Client: The target is archaeal ribonuclease P protein component 4: MSRRRVPQKVLNDIGRERMDRLLGLAAEAVREDRPERARRYVEIARRIGAKTQVPLPQDVPICDGCGIPLMPGRNCTVRLGNHMVCVTCGMCGEIRRRPYLKEQSHD

The starting minibinder is: MSKEEIVEKIKEKLEPFDFNEYKKTVEKNKKILKENGVKIIDINYYTFYDDYVEFSVIFEEPEMIDFRLPIKQ

Predicted structure:
Amino acid sequence: MSRRRVPQKVLNDIGRERMDRLLGLAAEAVREDRPERARRYVEIARRIGAKTQVPLPQDVPICDGCGIPLMPGRNCTVRLGNHMVCVTCGMCGEIRRRPYLKEQSHD
Amino acid sequence: MSKEEIVEKIKEKLEPFDFNEYKKTVEKNKKILKENGVKIIDINYYTFYDDYVEFSVIFEEPEMIDFRLPIKQ
Repeated sequence: MSRRRVPQKVLNDIGRERMDRLLGLAAEAVREDRPERARRYVEIARRIGAKTQVPLPQDVPICDGCGIPLMPGRNCTVRLGNHMVCVTCGMCGEIRRRPYLKEQSHD
Repeated sequence: MSKEEIVEKIKEKLEPFDFNEYKKTVEKNKKILKENGVKIIDINYYTFYDDYVEFSVIFEEPEMIDFRLPIKQ
């Protein structure tokens, strides 16, 4: 009697669902002033992504230095100048610099 | 007793993985863990072998630990 394999799409969908839940919990933990808990949720989400070959969303702002979700006005500062967006993590001091997107003005 | 040791003691109460009803297996085993006092966020299944699957328990004290679950014939 042969065994069926679980389709990769199903595994990916399940993994993505868990990762989205965990990233939501991480953001909530930041709002509750629980930074270590937030980092732990992000770490678990990264492990699930590795196991299921599902990347974390690229536009989710996670600190490269300490792994906390970046929430402007709460745990990081954003500065504009010299055609750069500079985000400084208030938890570890890591600085991210990105150029302005082409055609950022307006509409 | 560690979270790993607790689940290992409960593991024989878990339903073997069933390819025909894998979503139901997930929900049943989450319920069994909760009824036995394990505080979890979720479980997830990963690597399938001939007679067992690797699965993870995601605990409310946030940690993820991997275990093995038999596959139903």

Consultant: Every structure and binding outcome here is a computed prediction, not a measurement.

Client: The first round is Y46->N/E63->P. Binder Y46 rests on target K51 and T52, while binder E63 grazes target I44. Is the variant predicted to bind more tightly or more loosely than the start?

Consultant: Far more loosely, with no reliable pose. Proline may disrupt the binder strand at 63, though the swaps aren't separated.

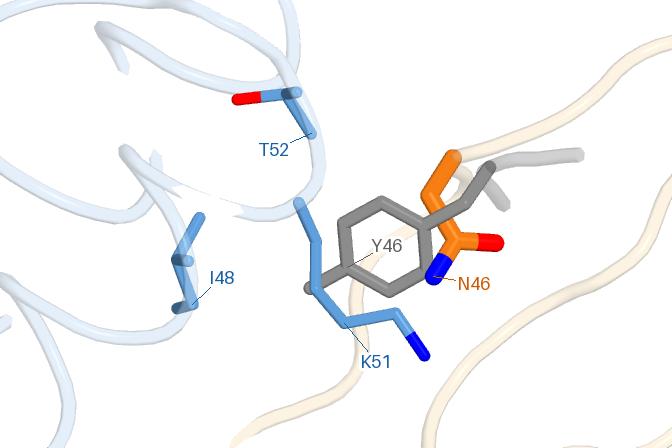
Y46->N beside target I48, K51 and T52, with the old side chain gray, the new one orange and target residues blue. Each close-up shows one of several predicted models, with close polar atoms joined by dashes; the text counts only contacts that most of the models share.

Client: Binder N20, in a loop, hydrogen-bonds to target R4. Would N20->K be a step backward?

Consultant: No, a predicted step forward, and it becomes the running best. K20 makes no lasting contact, while binder Y45 now meets target I14. The benefit may be indirect.

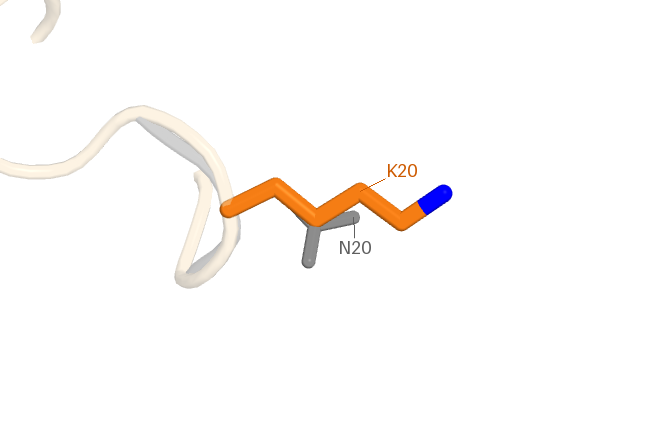
N20->K, with the old binder overlaid on the new pose and no target residue near enough to draw.

Client: Binder I43 has a backbone hydrogen bond to target R18, P62 lies against target R37, R40, Y41 and I44, and binder R68 has no steady partner. What does I43->Y/P62->Y/R68->D do to predicted affinity?

Consultant: Lowers it sharply, leaving no dependable pose. The tyrosines may crowd the interface, but no swap can be singled out.

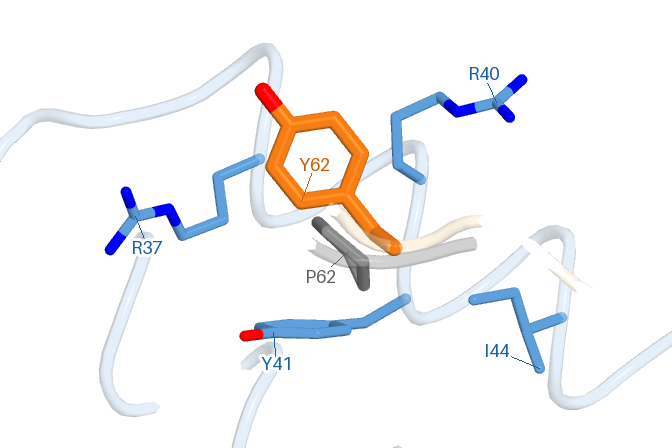
P62->Y beside target R37, R40, Y41 and I44.

Client: Binder F19 touches target R4 and V6, N44 skims target I14, G15, R18, I48 and T52, and binder T47 meets target R3. Does F19->E/N44->F/T47->D improve complementarity?

Consultant: Yes, predicted binding improves, and all three carry forward. E19 and D47 form salt bridges with target R4 and R3 respectively, while F44, on the first strand, covers target I14, R18, I48 and K51. Both charge pairing and burial of the ring plausibly help.

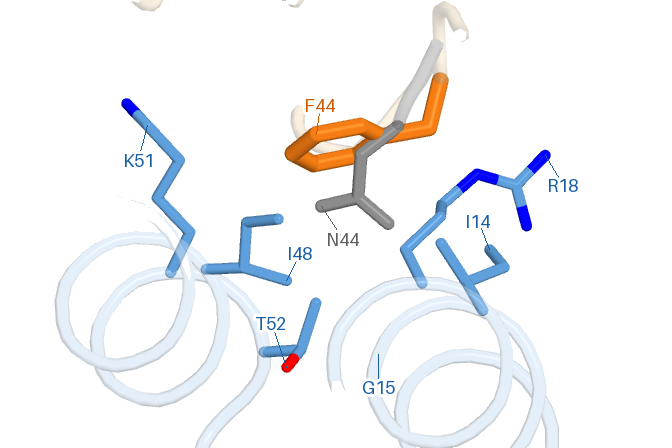
N44->F among target I14, G15, R18, I48, K51 and T52.

Client: Alongside those F44 and D47 contacts, binder Y49 touches target R3 and has a backbone hydrogen bond to R4. What is the net effect of F44->D/D47->W/Y49->L?

Consultant: A net loss in predicted binding. D44 pairs with target R18 but leaves I48 and K51. W47 lies along target R3 to R5 without a salt bridge, and L49 keeps only R3. The new charge pair probably cannot repay those losses.

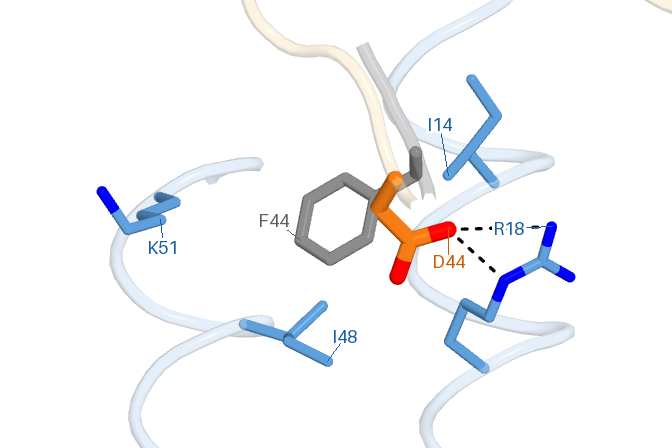
F44->D among target I14, R18, I48 and K51.

Client: F44->Y alone changes the ring covering target I14, R18, I48 and K51. Is modelled binding tighter or looser than for the running best?

Consultant: Much looser. The tyrosine trades target I48 and K51 for G15 and T52, and binder D47 loses target R3. The added hydroxyl seems to suit this largely nonpolar patch poorly.

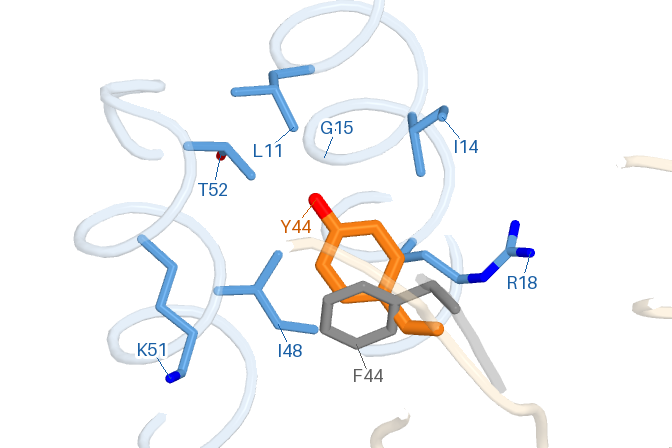
F44->Y among target L11, I14, G15, R18, I48, K51 and T52.

Client: Binder Y49, on the second strand, contacts target R3 and R4. Would Y49->H be a step backward?

Consultant: No, the prediction is more like standing still, so the running best stays. H49 has no steady contact, binder D47 loses its salt bridge to target R3, and binder F48 its backbone bond to target R4. Those links appear dispensable here.

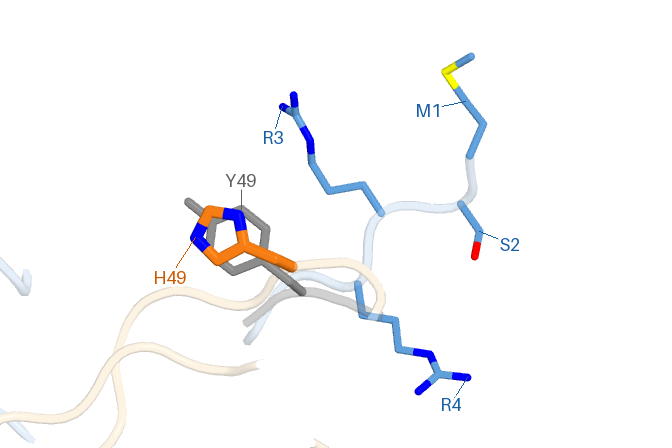
Y49->H near target M1, S2, R3 and R4.

Client: Besides Y49 on target R3 and R4, binder I58 sits on target L22, and binder P62 on target R37, R40 and Y41. What does Y49->S/I58->L/P62->K do to affinity?

Consultant: Lowers it in the prediction, and the pose shifts. S49 only brushes target R4, L58 moves to target Y41, and K62 makes backbone hydrogen bonds to target R37 and Y41 but leaves R40. Losing proline's rigidity may contribute.

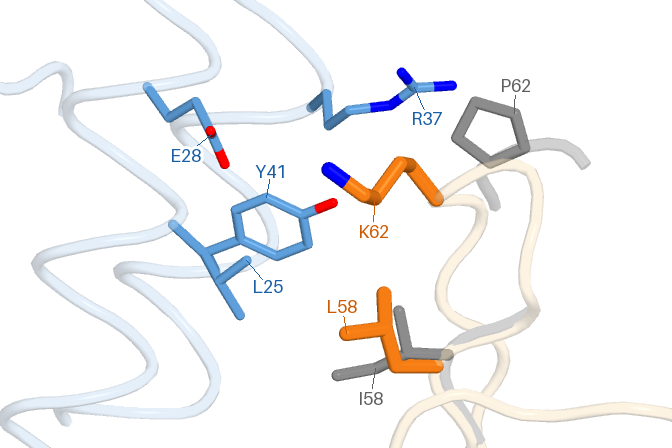
P62->K and I58->L near target L25, E28, R37 and Y41, with the old binder overlaid on the new pose.

Client: Binder D42 forms salt bridges with target R18 and R21, and the P62 loop meets target R37, R40 and Y41. Does D42->E/P62->K improve the fit?

Consultant: No, predicted binding worsens greatly, and no trustworthy pose emerges. Glutamate keeps the charge but may be too long, although the lysine could share the blame.

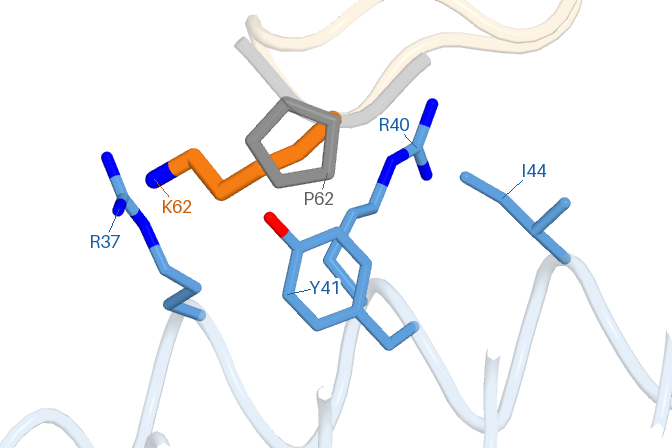
P62->K beside target R37, R40, Y41 and I44.

Client: Neither binder E4, in the first helix, nor E21, in a loop, steadily touches the target. What is the net effect of E4->K/E21->K?

Consultant: A net gain in predicted binding, making this the running best. Neither lysine holds a contact. Binder Y46 gains packing against target R5 and a backbone pairing with V6, which binder E19 also reaches, while some other contacts lapse. The contacts don't explain why added positive charge helps against so basic a surface.

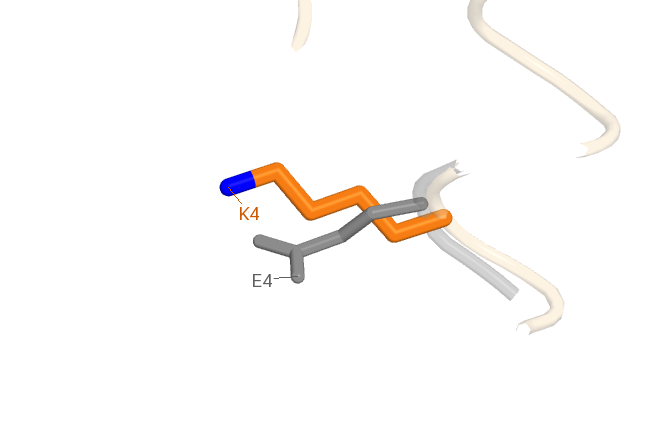
E4->K, with no target residue near enough to draw.

Client: Binder V26, in the second helix, grazes target R18, and binder F48 lies against target R4, backbone bonded to backbone. Is V26->Y/F48->D expected to bind more tightly or more loosely?

Consultant: More loosely. Y26 reaches target I14, but binder Y22 leaves it, D48 has no steady contact, and binder E19 loses its salt bridge to target R4. A poorer hold on the target's N-terminal strand is a likely cause.

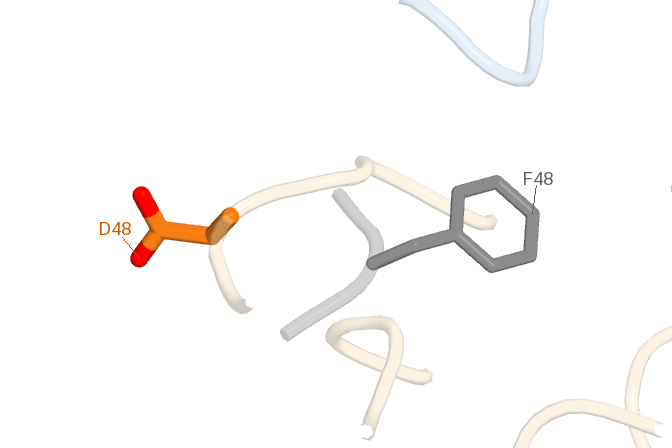
F48->D, with the old binder overlaid on the new pose and no target residue near enough to draw.

Client: Binder I43 has its backbone bond to target R18, and P62 rests on target R37, R40 and Y41. Would I43->D/P62->E be a step backward?

Consultant: Yes, predicted binding worsens severely. E62 gains a salt bridge with target R37, but D43 hardly reaches R18, and binder F44 loses that arginine too. Aspartate, a poor strand former, may unsettle the first strand.

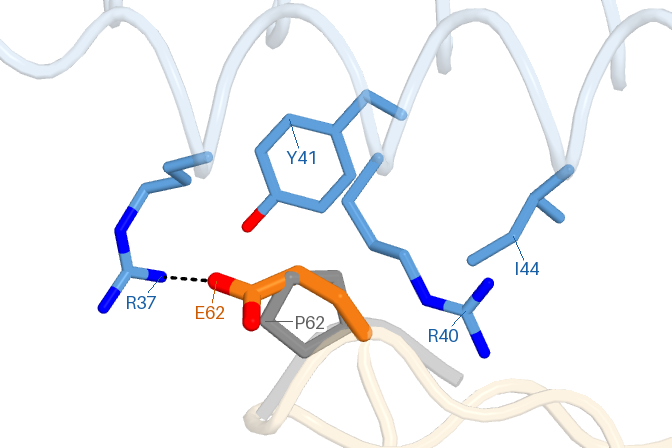
P62->E beside target R37, R40, Y41 and I44.

Client: Binder E60 has a backbone hydrogen bond to target R37, and binder D66 a salt bridge with target K51. What does E60->A/D66->E do to computed affinity?

Consultant: Lowers it. Both interactions survive, and A60 adds a backbone bond to target Y41, so the local contacts don't explain the drop. Farther off, binder E19 and Y46 stop packing against target V6.

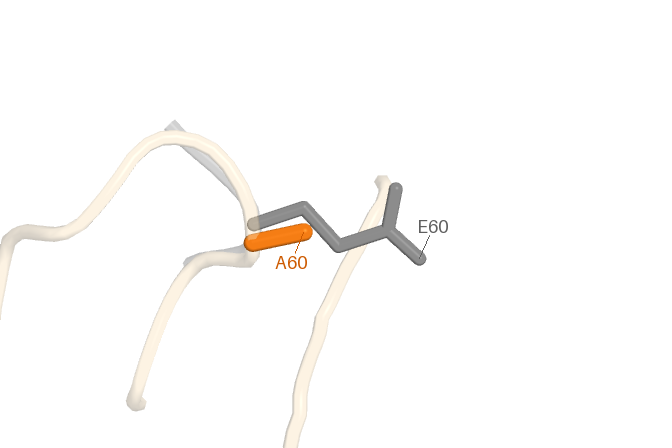
E60->A, with no target residue near enough to draw.

Client: Binder D47 pairs with target R3 and R5, I58 touches target L22, and P62 meets target R37, R40 and Y41. Does D47->Y/I58->F/P62->E improve complementarity?

Consultant: No, modelled binding is far worse. Y47 touches the same arginines without salt bridges, F58 spreads onto target Y41 and I44, and E62 pairs with target R37. Binder I41 loses target L25, so the bulkier ring may disturb nearby packing, though any of the swaps could be responsible.

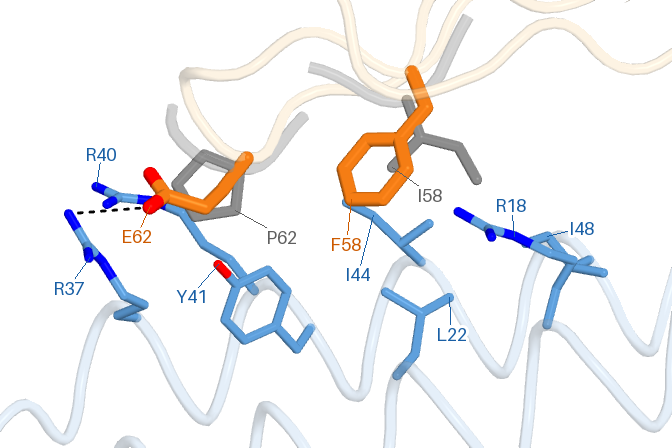
P62->E and I58->F among target R18, L22, R37, R40, Y41, I44 and I48.

Client: Binder D42 bridges target R18 and R21, while binder Y52 just brushes target M1. What is the net effect of D42->N/Y52->R?

Consultant: A large net loss in predicted binding. N42 hydrogen-bonds to target R18, but the salt bridges vanish, and R52 finds no steady partner. The missing negative charge is the likelier cause, though it isn't isolated.

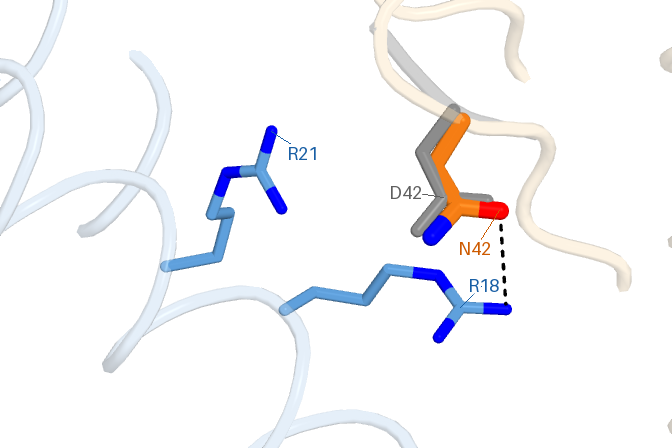
D42->N beside target R18 and R21.

Client: Binder M64, on the fourth strand, nestles among target I44, R47, I48 and K51, with a backbone bond to R47. Is M64->Y predicted to tighten or loosen binding?

Consultant: Loosen it greatly. Y64 keeps those neighbours and hydrogen-bonds to target K51, but the backbone bond goes. Flexible methionine probably fits where a rigid ring cannot settle.

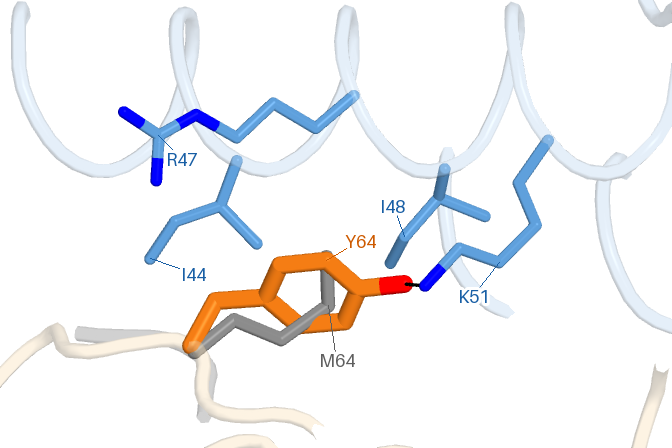
M64->Y among target I44, R47, I48 and K51.

Client: Binder F44 covers target I14, R18, I48 and K51; binder Y46 touches target R5, V6, L11 and K51; binder E60 bonds to target R37. Would F44->H/Y46->L/E60->K be a step backward?

Consultant: Yes, a large one in the prediction. H44 retains only target R18 and I48, and L46 only target K51, while K60 has backbone bonds to target R37 and Y41. Polarity at binder position 44 again looks costly, though the other swaps may contribute.

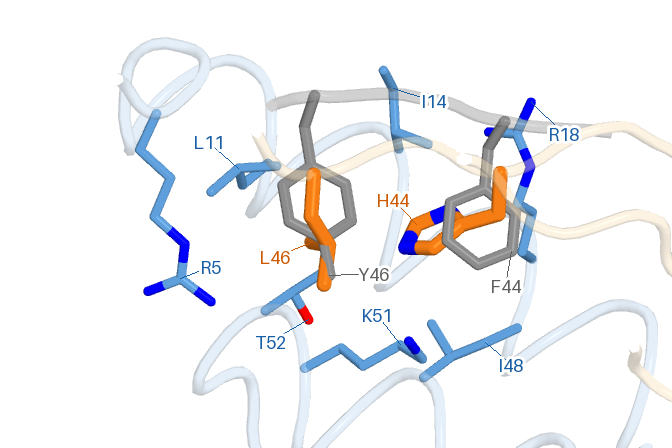
Y46->L and F44->H among target R5, L11, I14, R18, I48, K51 and T52.

Client: Binder E19 pairs with target R4 and touches V6, and binder Y46 has the packing just described plus its backbone bond to V6. What does E19->Q/Y46->L do to affinity?

Consultant: Nothing meaningful; predicted affinity holds steady and the running best stays. Q19 hydrogen-bonds to target R4, while L46 keeps the backbone bond and settles against target I14, K51 and T52. These substitutes apparently suffice, which points away from leucine alone as the previous round's problem.

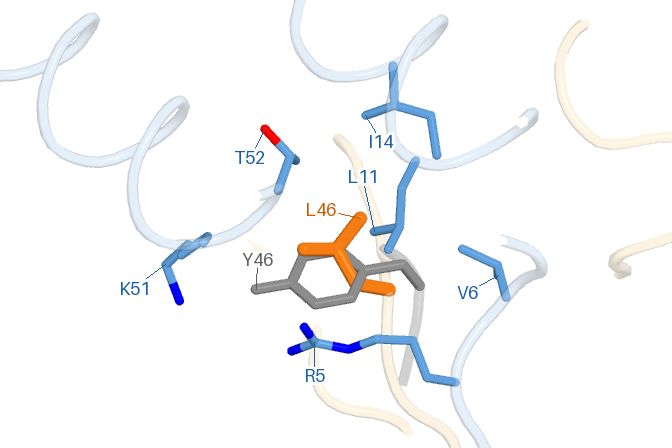
Y46->L among target R5, V6, L11, I14, K51 and T52.

Client: Binder Y49 lies on target M1 and R3, D50 hydrogen-bonds to target S2, and I58 touches target L22. Does Y49->F/D50->F/I58->L improve the fit?

Consultant: No, predicted binding falls steeply. F49 keeps only target R3, F50 merely grazes it, and L58 moves to target I44. Losing the S2 bond or the L22 contact may matter; both variants with leucine at 58 give up L22.

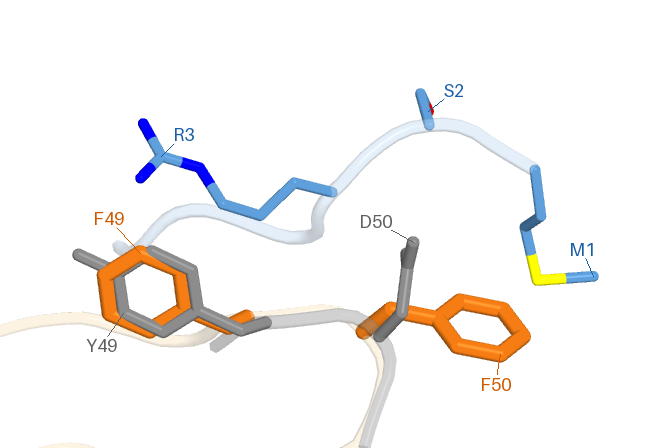
Y49->F and D50->F near target M1, S2 and R3.

Client: Which design is best overall?

Consultant: The one carrying E4->K/F19->E/N20->K/E21->K/N44->F/T47->D, with a confidently modelled interface and far better predicted binding than the start: MSKKEIVEKIKEKLEPFDEKKYKKTVEKNKKILKENGVKIIDIFYYDFYDDYVEFSVIFEEPEMIDFRLPIKQ

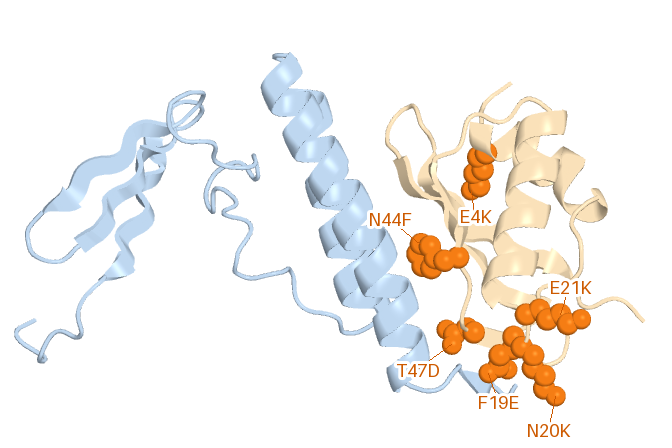
The whole final complex, with the target pale blue, the binder pale orange and side chains that differ from the start as orange spheres.

Client: What does this target want from a binder?

Consultant: The predictions favor snug nonpolar side chains against its helices, with acids placed at particular basic residues. The clearest cases are binder F44, over target I14, R18, I48 and K51, and binder M64, among target I44, R47, I48 and K51. Tyrosine alone at either position is very costly. Combined swaps suggest, less firmly, keeping aspartate at binder 42 for target R18 and R21, isoleucine at binder 43 and 58, proline at 62, and phenylalanine at 48 along the target's N-terminal strand.

Binder positions 19, 46 and 49 seem more tolerant, and the salt bridge from binder D47 to target R3 appears optional. The predictions also favor the lysines at binder 4, 20 and 21, which make no steady contact, so overall charge is a poor guide. They argue against polar side chains at binder 44, poor strand formers within its strands, and gaining a salt bridge at the expense of existing packing.